Antibody Fv binding to a halobacterial PRC-barrel domain protein

The binder covers a largely polar surface on a PRC-barrel domain containing protein from Halobacteria. The heavy chain meets a short loop and nearby acidic side chains, while the light chain reaches from that loop to a basic stretch near the C-terminus. All structures and outcomes here are computed predictions, not measurements, and real binding may differ.

Target sequence: MPRDFMAEDRGKDVLTADGNMVGTIEDIKGSNAHVKPESSLNQSIRSKLGWTSDSEDVYELNHSEVSQISDDEVHIKRNP

Starting design: VH: EVQLVQSGAEVKKPGASVKVSCKASGYTFTSYAMHWVRQAPGQGLEWIGYINTKRGRGTYRRKFQGRVTMTADTSTSTVYMELSSLRSEDTAVYYCARYGADPDTGEYKEYWGQGTLVTVSS VL: DVQVTQSPSSLSASVGDRVTITCRSSQSLLDSKGNNGLSWYLHKPGKAPQLLIYEASTRASGVPDRFSGSGSGTDFTLTISSLQPEDFATYYCQQSLLILRTFGQGTKVEIK

Predicted structure:
């Protein structure tokens, strides 16, 4: 189990299980992180991640979706 | 067209190091990790690790920790995998691979290099 | 680490046969969205591995309909409904749920 999110995780890259960049940690709220998607992220990939709201710049990432938190990176348990 | 082109075959003695290159073209290099997989003669496929090409940070299977180093040169879109303290069991074909959905279409794709034979013999 | 084990290690078959290969994972490969981090590959000597199936059951682009994947959690199956001459190769399953990808030991499919 990875550790809980901490304030110092802001600014870290969010990567798929394969290490591909999907976004950046914008903020930490309890057990969730708020993630800003990469501007170039394809709409199909955004849909698979649930990051499709027209009115949202950031999206929740629950700690349960995380496989690892390292110095610069947060890996999720998916390869969309 | 996405292409991964690897450096040529290498022959090394035990205890030496080898550095294999993988040059990527046809996509945004820093948007995808580069993975390395090998196959020794008569053996199955073995995943070694990957490099975060944006940050230049490698993540390696424990078996290879301390012997493998991956680096990336973003100016030439090239990844290098260096394996040190070579042993005869390191004789294998080494492949680089890019996984993940194409950013333009969203279609999941994998691209593999042609393979690099590394022979370790005394 | 997640281990994946294939069965059988090898098999002999004729063109037209139905071939079934199994893969068992030491832990569940099911993610929170209901997808399985399990892929199948075809590998021939002198060529790079070719992806056949990802997410346990999704056929990769350009892969013929005779290849299908099934299973969920810990038990997975690759089926070739009617073996063709180009299908004699070694097949691998691979888990991709966690960042430390793991290949099965392979299944060699040989002509009878």

Numbering is sequential along each chain, not by an antibody scheme. Initially, heavy Tyr32, Ala33, His35 and Tyr99 and light Ile99 and Arg101 gather around the target loop at Ala17 to Asn20. CDR-H2 faces target Asp13, Asp72 and Glu73, and CDR-L1 and CDR-L3 meet target Lys77 to Asn79. Each candidate is built on the running best, beginning with this design.

Bearing light K33S/S96Y, the first candidate is predicted to bind less strongly. Light Ser33 removes a positive charge beside target Arg78, but light Tyr96 loses the serine's backbone hydrogen bond to target Asn79 and only grazes the surface. Light Asp31 also leaves target Arg78. These losses may outweigh any relief from repulsion.

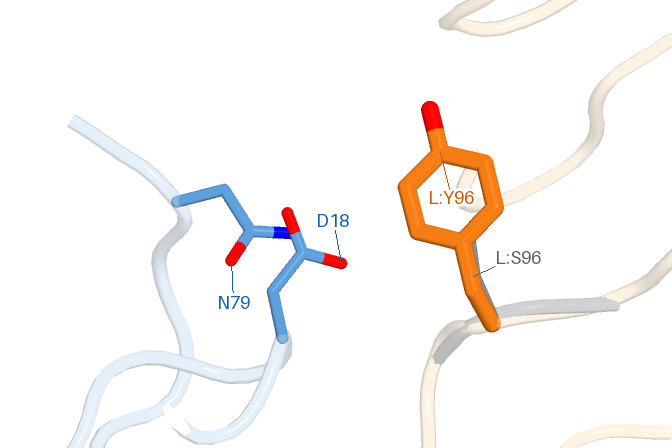
Light S96Y near target Asp18 and Asn79, with the old binder laid onto the new pose, the old side chain gray, the new one orange and target residues blue. In every panel, a dashed line is a polar contact in that particular model; the text goes by what most predictions agree on, which may be fewer bonds.

Heavy S31F/Y32F/Y50T comes next, with predicted binding probably indistinguishable from the running best. Heavy Thr50 gives up the tyrosine's contacts with target Gly19 and His75, and heavy Phe32 only brushes target Asn20. New packing of heavy Phe31 against target Ser40 may compensate. The changes are not kept.

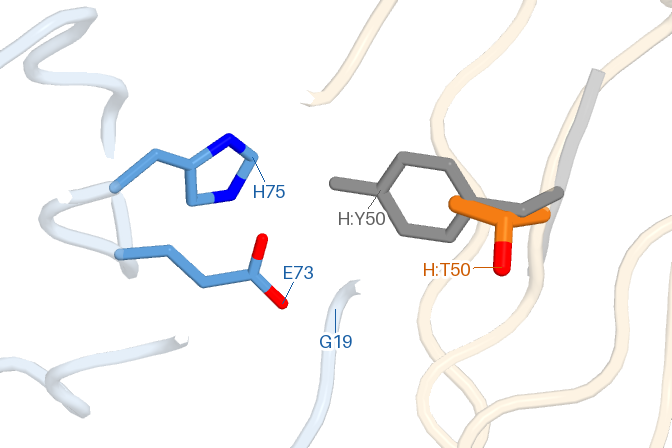
Heavy Y50T near target Gly19, Glu73 and His75.

Once heavy A33I/N52E/D104G is made, the binder is expected to grip far more loosely. It has no reliably predicted position, so contacts cannot explain the loss. Plausibly, isoleucine crowds target Gly19, against which heavy Ala33 rests, while glutamate is repelled by target Glu73, the hydrogen-bond partner of heavy Asn52.

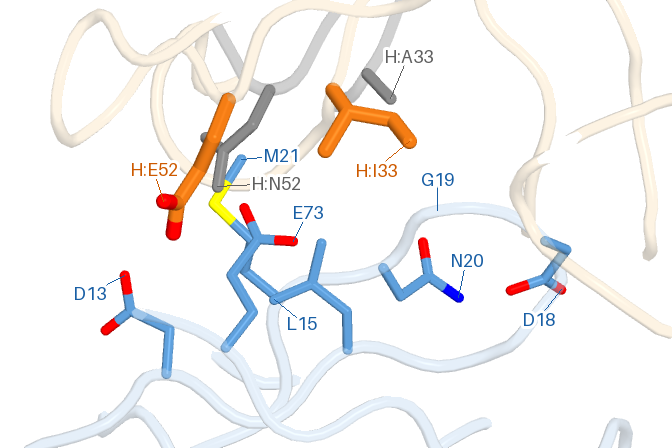
Heavy A33I/N52E near target Asp13, Gly19, Asn20 and Glu73.

After heavy A33Q, the binder shows a predicted loss in affinity. The longer CDR-H1 side chain reaches target Leu15 and still touches target Gly19. However, heavy positions 33 and 99 lose their backbone hydrogen bonds to target Asn20, and heavy His35 lets go of target Asp18. Extra bulk here seems to unseat the target loop.

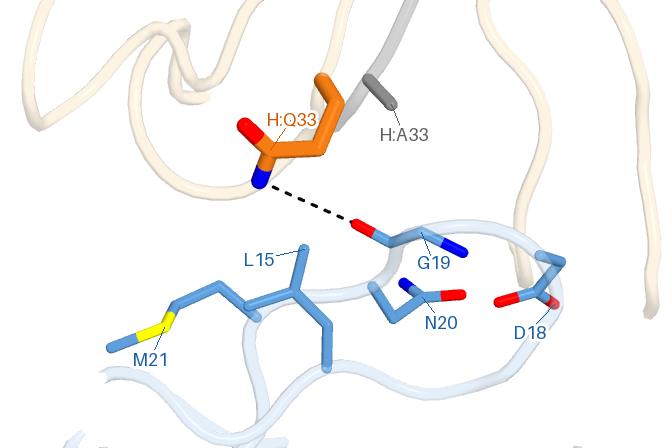
Heavy A33Q beside target Leu15 and Asp18 to Met21.

Modelled binding with heavy N52P and light D31R/L98I worsens. Heavy Pro52 rests against target Leu15 but cannot donate the asparagine's hydrogen bond to target Glu73. Light Arg31 trades packing on target Arg78 for a bond to the target Lys77 backbone, and CDR-L3 loses contacts with target Lys77 and Asn79. Either chain could be responsible.

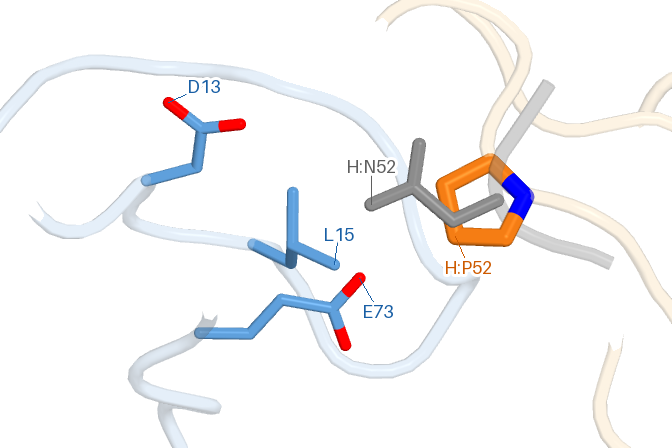
Heavy N52P near target Asp13, Leu15 and Glu73.

Here heavy P103T is examined, and predicted binding is essentially unaffected. This CDR-H3 position loses its backbone hydrogen bond to target Asn42, leaving threonine to skim the surface. That bond appears dispensable in this setting, and the starting design remains the running best.

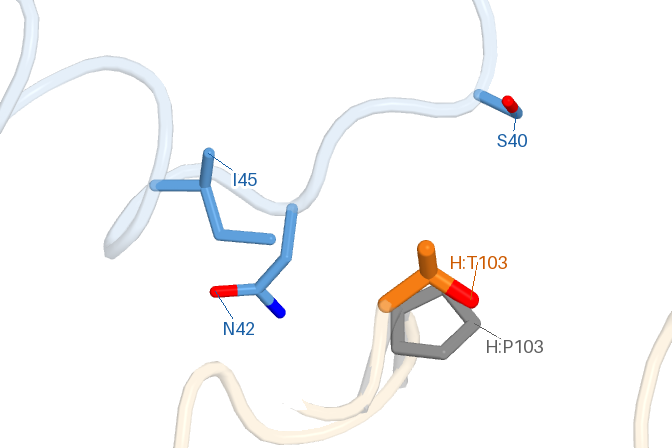
Heavy P103T near target Ser40, Asn42 and Ile45.

Bearing heavy Y32Q and light K33S, the binder has about the same predicted strength. Heavy Gln32 replaces ring packing against target Asn20 with a hydrogen bond. CDR-L1 sheds both its repulsion with target Arg78 and its packing there. These may be even trades, and neither is kept.

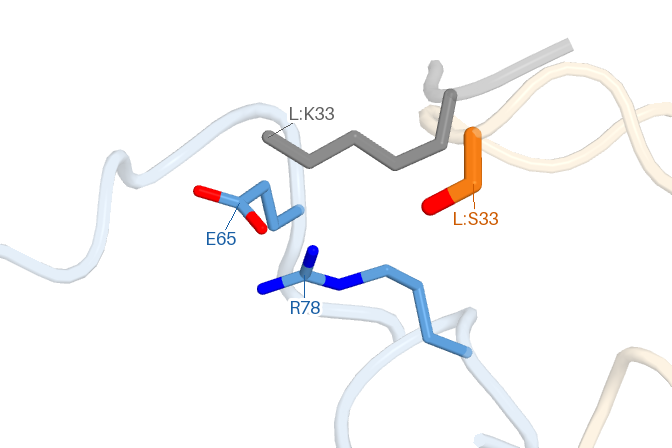
Light K33S near target Glu65 and Arg78.

Next is heavy A33Y with light R101K, predicted to be far looser than the running best. No dependable arrangement of the complex emerges to explain why. An oversized ring against target Gly19 would fit the A33Q result, although the light Arg101 salt bridge to target Asp18 is also at stake.

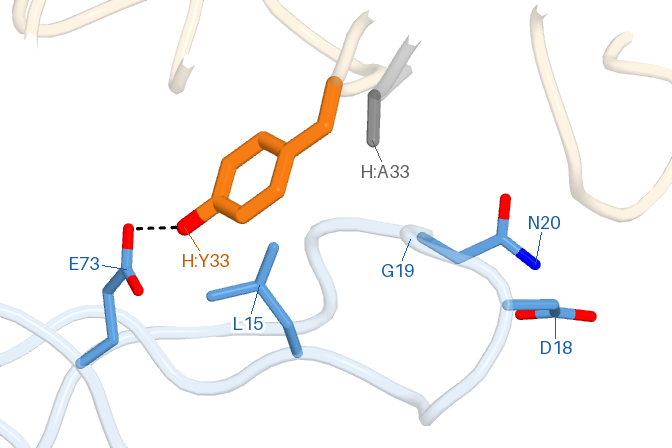
Heavy A33Y near target Leu15, Asp18, Gly19 and Asn20.

Once heavy Y32F and light R101K are made, the binder is expected to grip more tightly. Heavy Phe32 lies against target Asn20 without needing a hydroxyl. Light Lys101 exchanges the salt bridge to target Asp18 for a hydrogen bond to the target Ala17 backbone. Heavy His35 releases target Asp18, but heavy Ser31 and Ala33 now pair backbone to backbone with target Met21 and Gly19, suggesting a better-seated CDR-H1. Both changes carry forward, and the tolerance of lysine points to A33Y as the previous candidate's main problem.

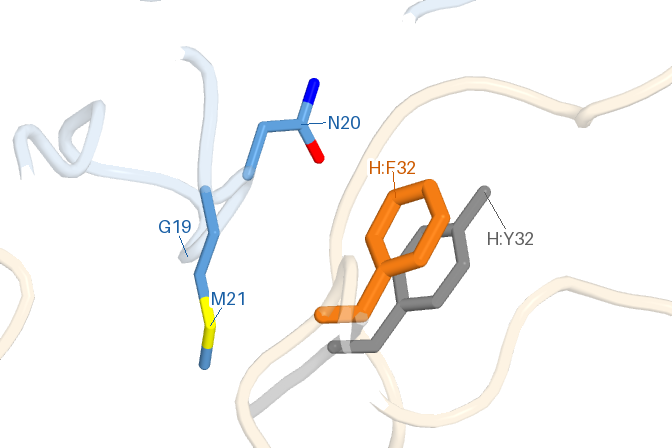
Heavy Y32F beside target Gly19, Asn20 and Met21.

After heavy P103Q and light D31Y, computed affinity is level with the running best. Heavy Gln103 keeps the backbone bond to target Asn42. Light Tyr31 settles against target Lys77 and Arg78, which the aspartate hardly reaches, but light Lys33 loses its packing on that arginine, perhaps cancelling the benefit. Neither change is retained.

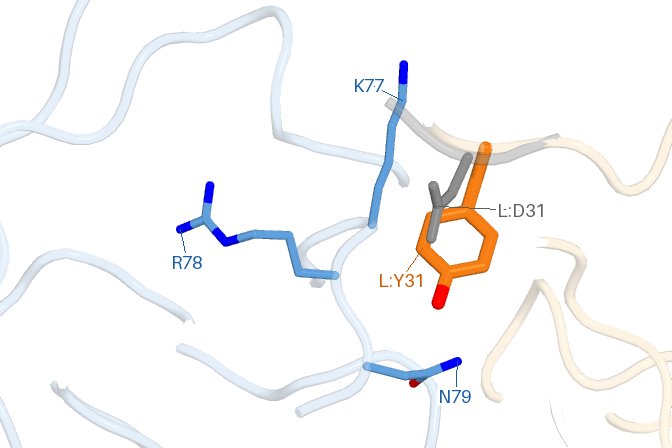
Light D31Y near target Lys77, Arg78 and Asn79.

Predicted binding with heavy K54G/Y99R/G100S worsens. Heavy Arg99 gains a salt bridge to target Asp18, but heavy Gly54 forfeits the lysine's bridges to target Asp13 and Glu38. The binder also shifts, undoing the CDR-H1 backbone pairing and the packing of heavy Phe32. The new charge pair apparently cannot cover these losses.

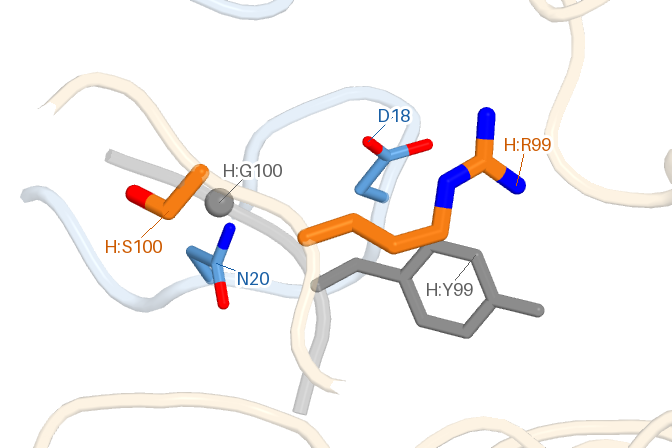
Heavy Y99R/G100S near target Asp18 and Asn20.

Here heavy K54R is examined, and predicted binding is enhanced. Arginine keeps the bridges to target Asp13 and Glu38 and adds packing against target Met21, plausibly through its longer reach and flat guanidinium group. Farther away, light Lys33 and Lys101 gain bridges to target Glu65 and Asp18, while CDR-H3 loses some contacts. This candidate becomes the running best.

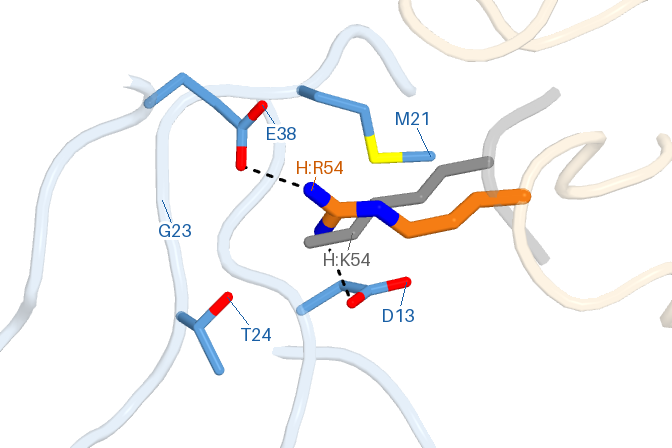
Heavy K54R near target Asp13, Met21 and Glu38.

Bearing light D31N/S32Y/N35Y, the binder is predicted to bind less strongly. Light Asn31 and Tyr35 lie against target Arg78, but the light Asn35 bond to that residue's backbone disappears. Light position 32 switches its hydrogen bond from target Lys77 to target Glu65, which loses its bridge to light Lys33. The rings may be poor substitutes for this polar network.

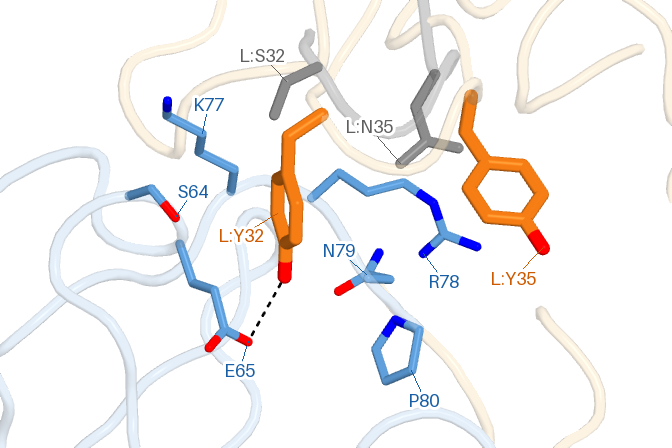
Light S32Y/N35Y near target Glu65, Lys77 and Arg78.

Heavy A33M with light K33F/E55T follows, modelled as far looser than the running best. The light changes remove salt bridges to target Glu65 and Arg78, with light Phe33 offering only packing on the arginine. Heavy Met33 keeps hold of target Gly19 and reaches target Leu15, while light Lys101 loses its bridge to target Asp18. Lost charge pairs and added bulk may both contribute.

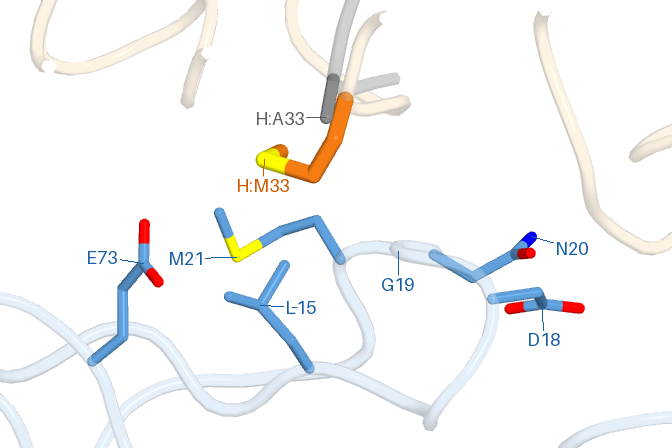
Heavy A33M near target Leu15, Asp18 and Gly19.

Once heavy S31G/Y99I and light S32D are made, the expected grip tightens. Light Asp32 turns a hydrogen bond with target Lys77 into a salt bridge, suiting this basic stretch. Heavy Ile99 preserves the packing against target Asp18 and adds a backbone bond to target Asn20. Heavy Gly31 still pairs with the target Met21 backbone, which requires no side chain. All three carry forward, their separate contributions unresolved.

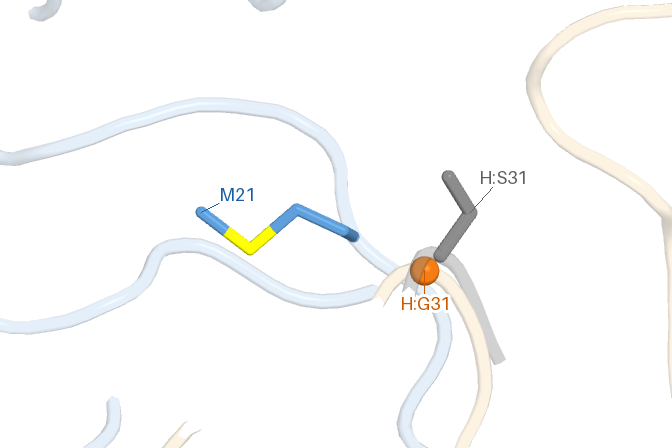
Heavy S31G beside target Met21.

After heavy N52D/D104F, the binder shows a large predicted loss in affinity. Heavy Asn52 hydrogen-bonds to target Asp13 and Glu73, whereas aspartate puts a negative charge beside both. Heavy Phe104 swaps a hydrogen bond to target Ser40 for packing, and CDR-H1 loses its backbone pairing. Repulsion is a likely cause, though it is not tested alone.

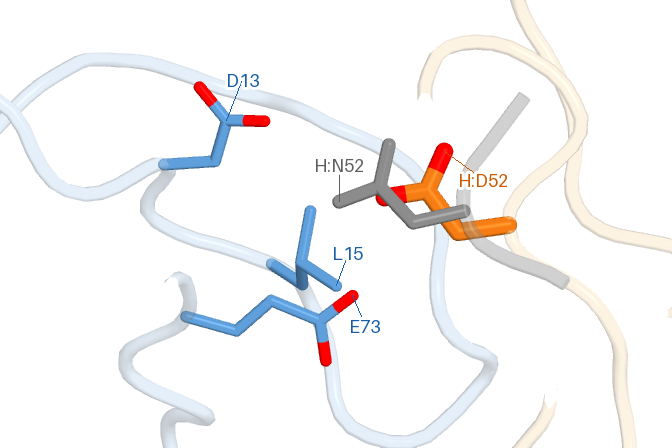
Heavy N52D near target Asp13, Leu15 and Glu73.

The overall best carries heavy S31G/Y32F/K54R/Y99I and light S32D/R101K. Its interface is confidently modelled, and it is predicted to bind far better than the starting design.

Final design: VH: EVQLVQSGAEVKKPGASVKVSCKASGYTFTGFAMHWVRQAPGQGLEWIGYINTRRGRGTYRRKFQGRVTMTADTSTSTVYMELSSLRSEDTAVYYCARIGADPDTGEYKEYWGQGTLVTVSS VL: DVQVTQSPSSLSASVGDRVTITCRSSQSLLDDKGNNGLSWYLHKPGKAPQLLIYEASTRASGVPDRFSGSGSGTDFTLTISSLQPEDFATYYCQQSLLILKTFGQGTKVEIK

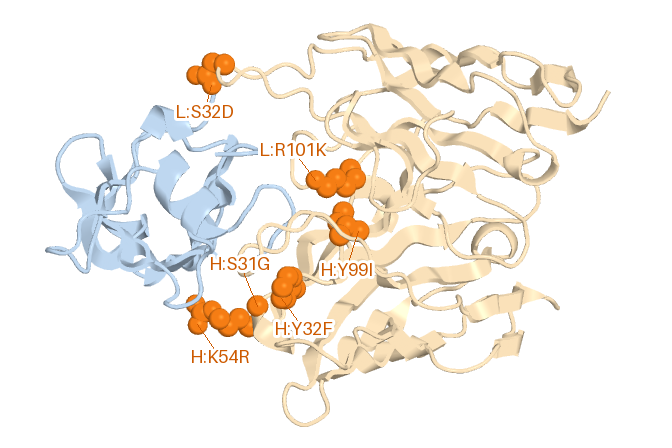
The final complex, with the target pale blue, the binder pale orange and side chains that differ from the start as orange spheres.

The predictions favor a close fit around target Asp18 to Met21: backbone pairing from heavy positions 31 and 33, phenylalanine at heavy 32, a small alanine at heavy 33, a hydrophobic side chain at heavy 99 and lysine at light 101. The target's acidic patch suits neutral heavy Asn52 with arginines at heavy 54, 55 and 57. Target Lys77, Arg78 and Glu65 are matched by the opposite charges of light Asp32, Glu55 and Lys33, supported by light Asn35. Heavy position 103 appears tolerant. The changes to avoid, mostly judged from combinations, are enlarging heavy Ala33, putting an acid or proline at heavy 52, and trading the light chain's polar contacts for aromatic bulk.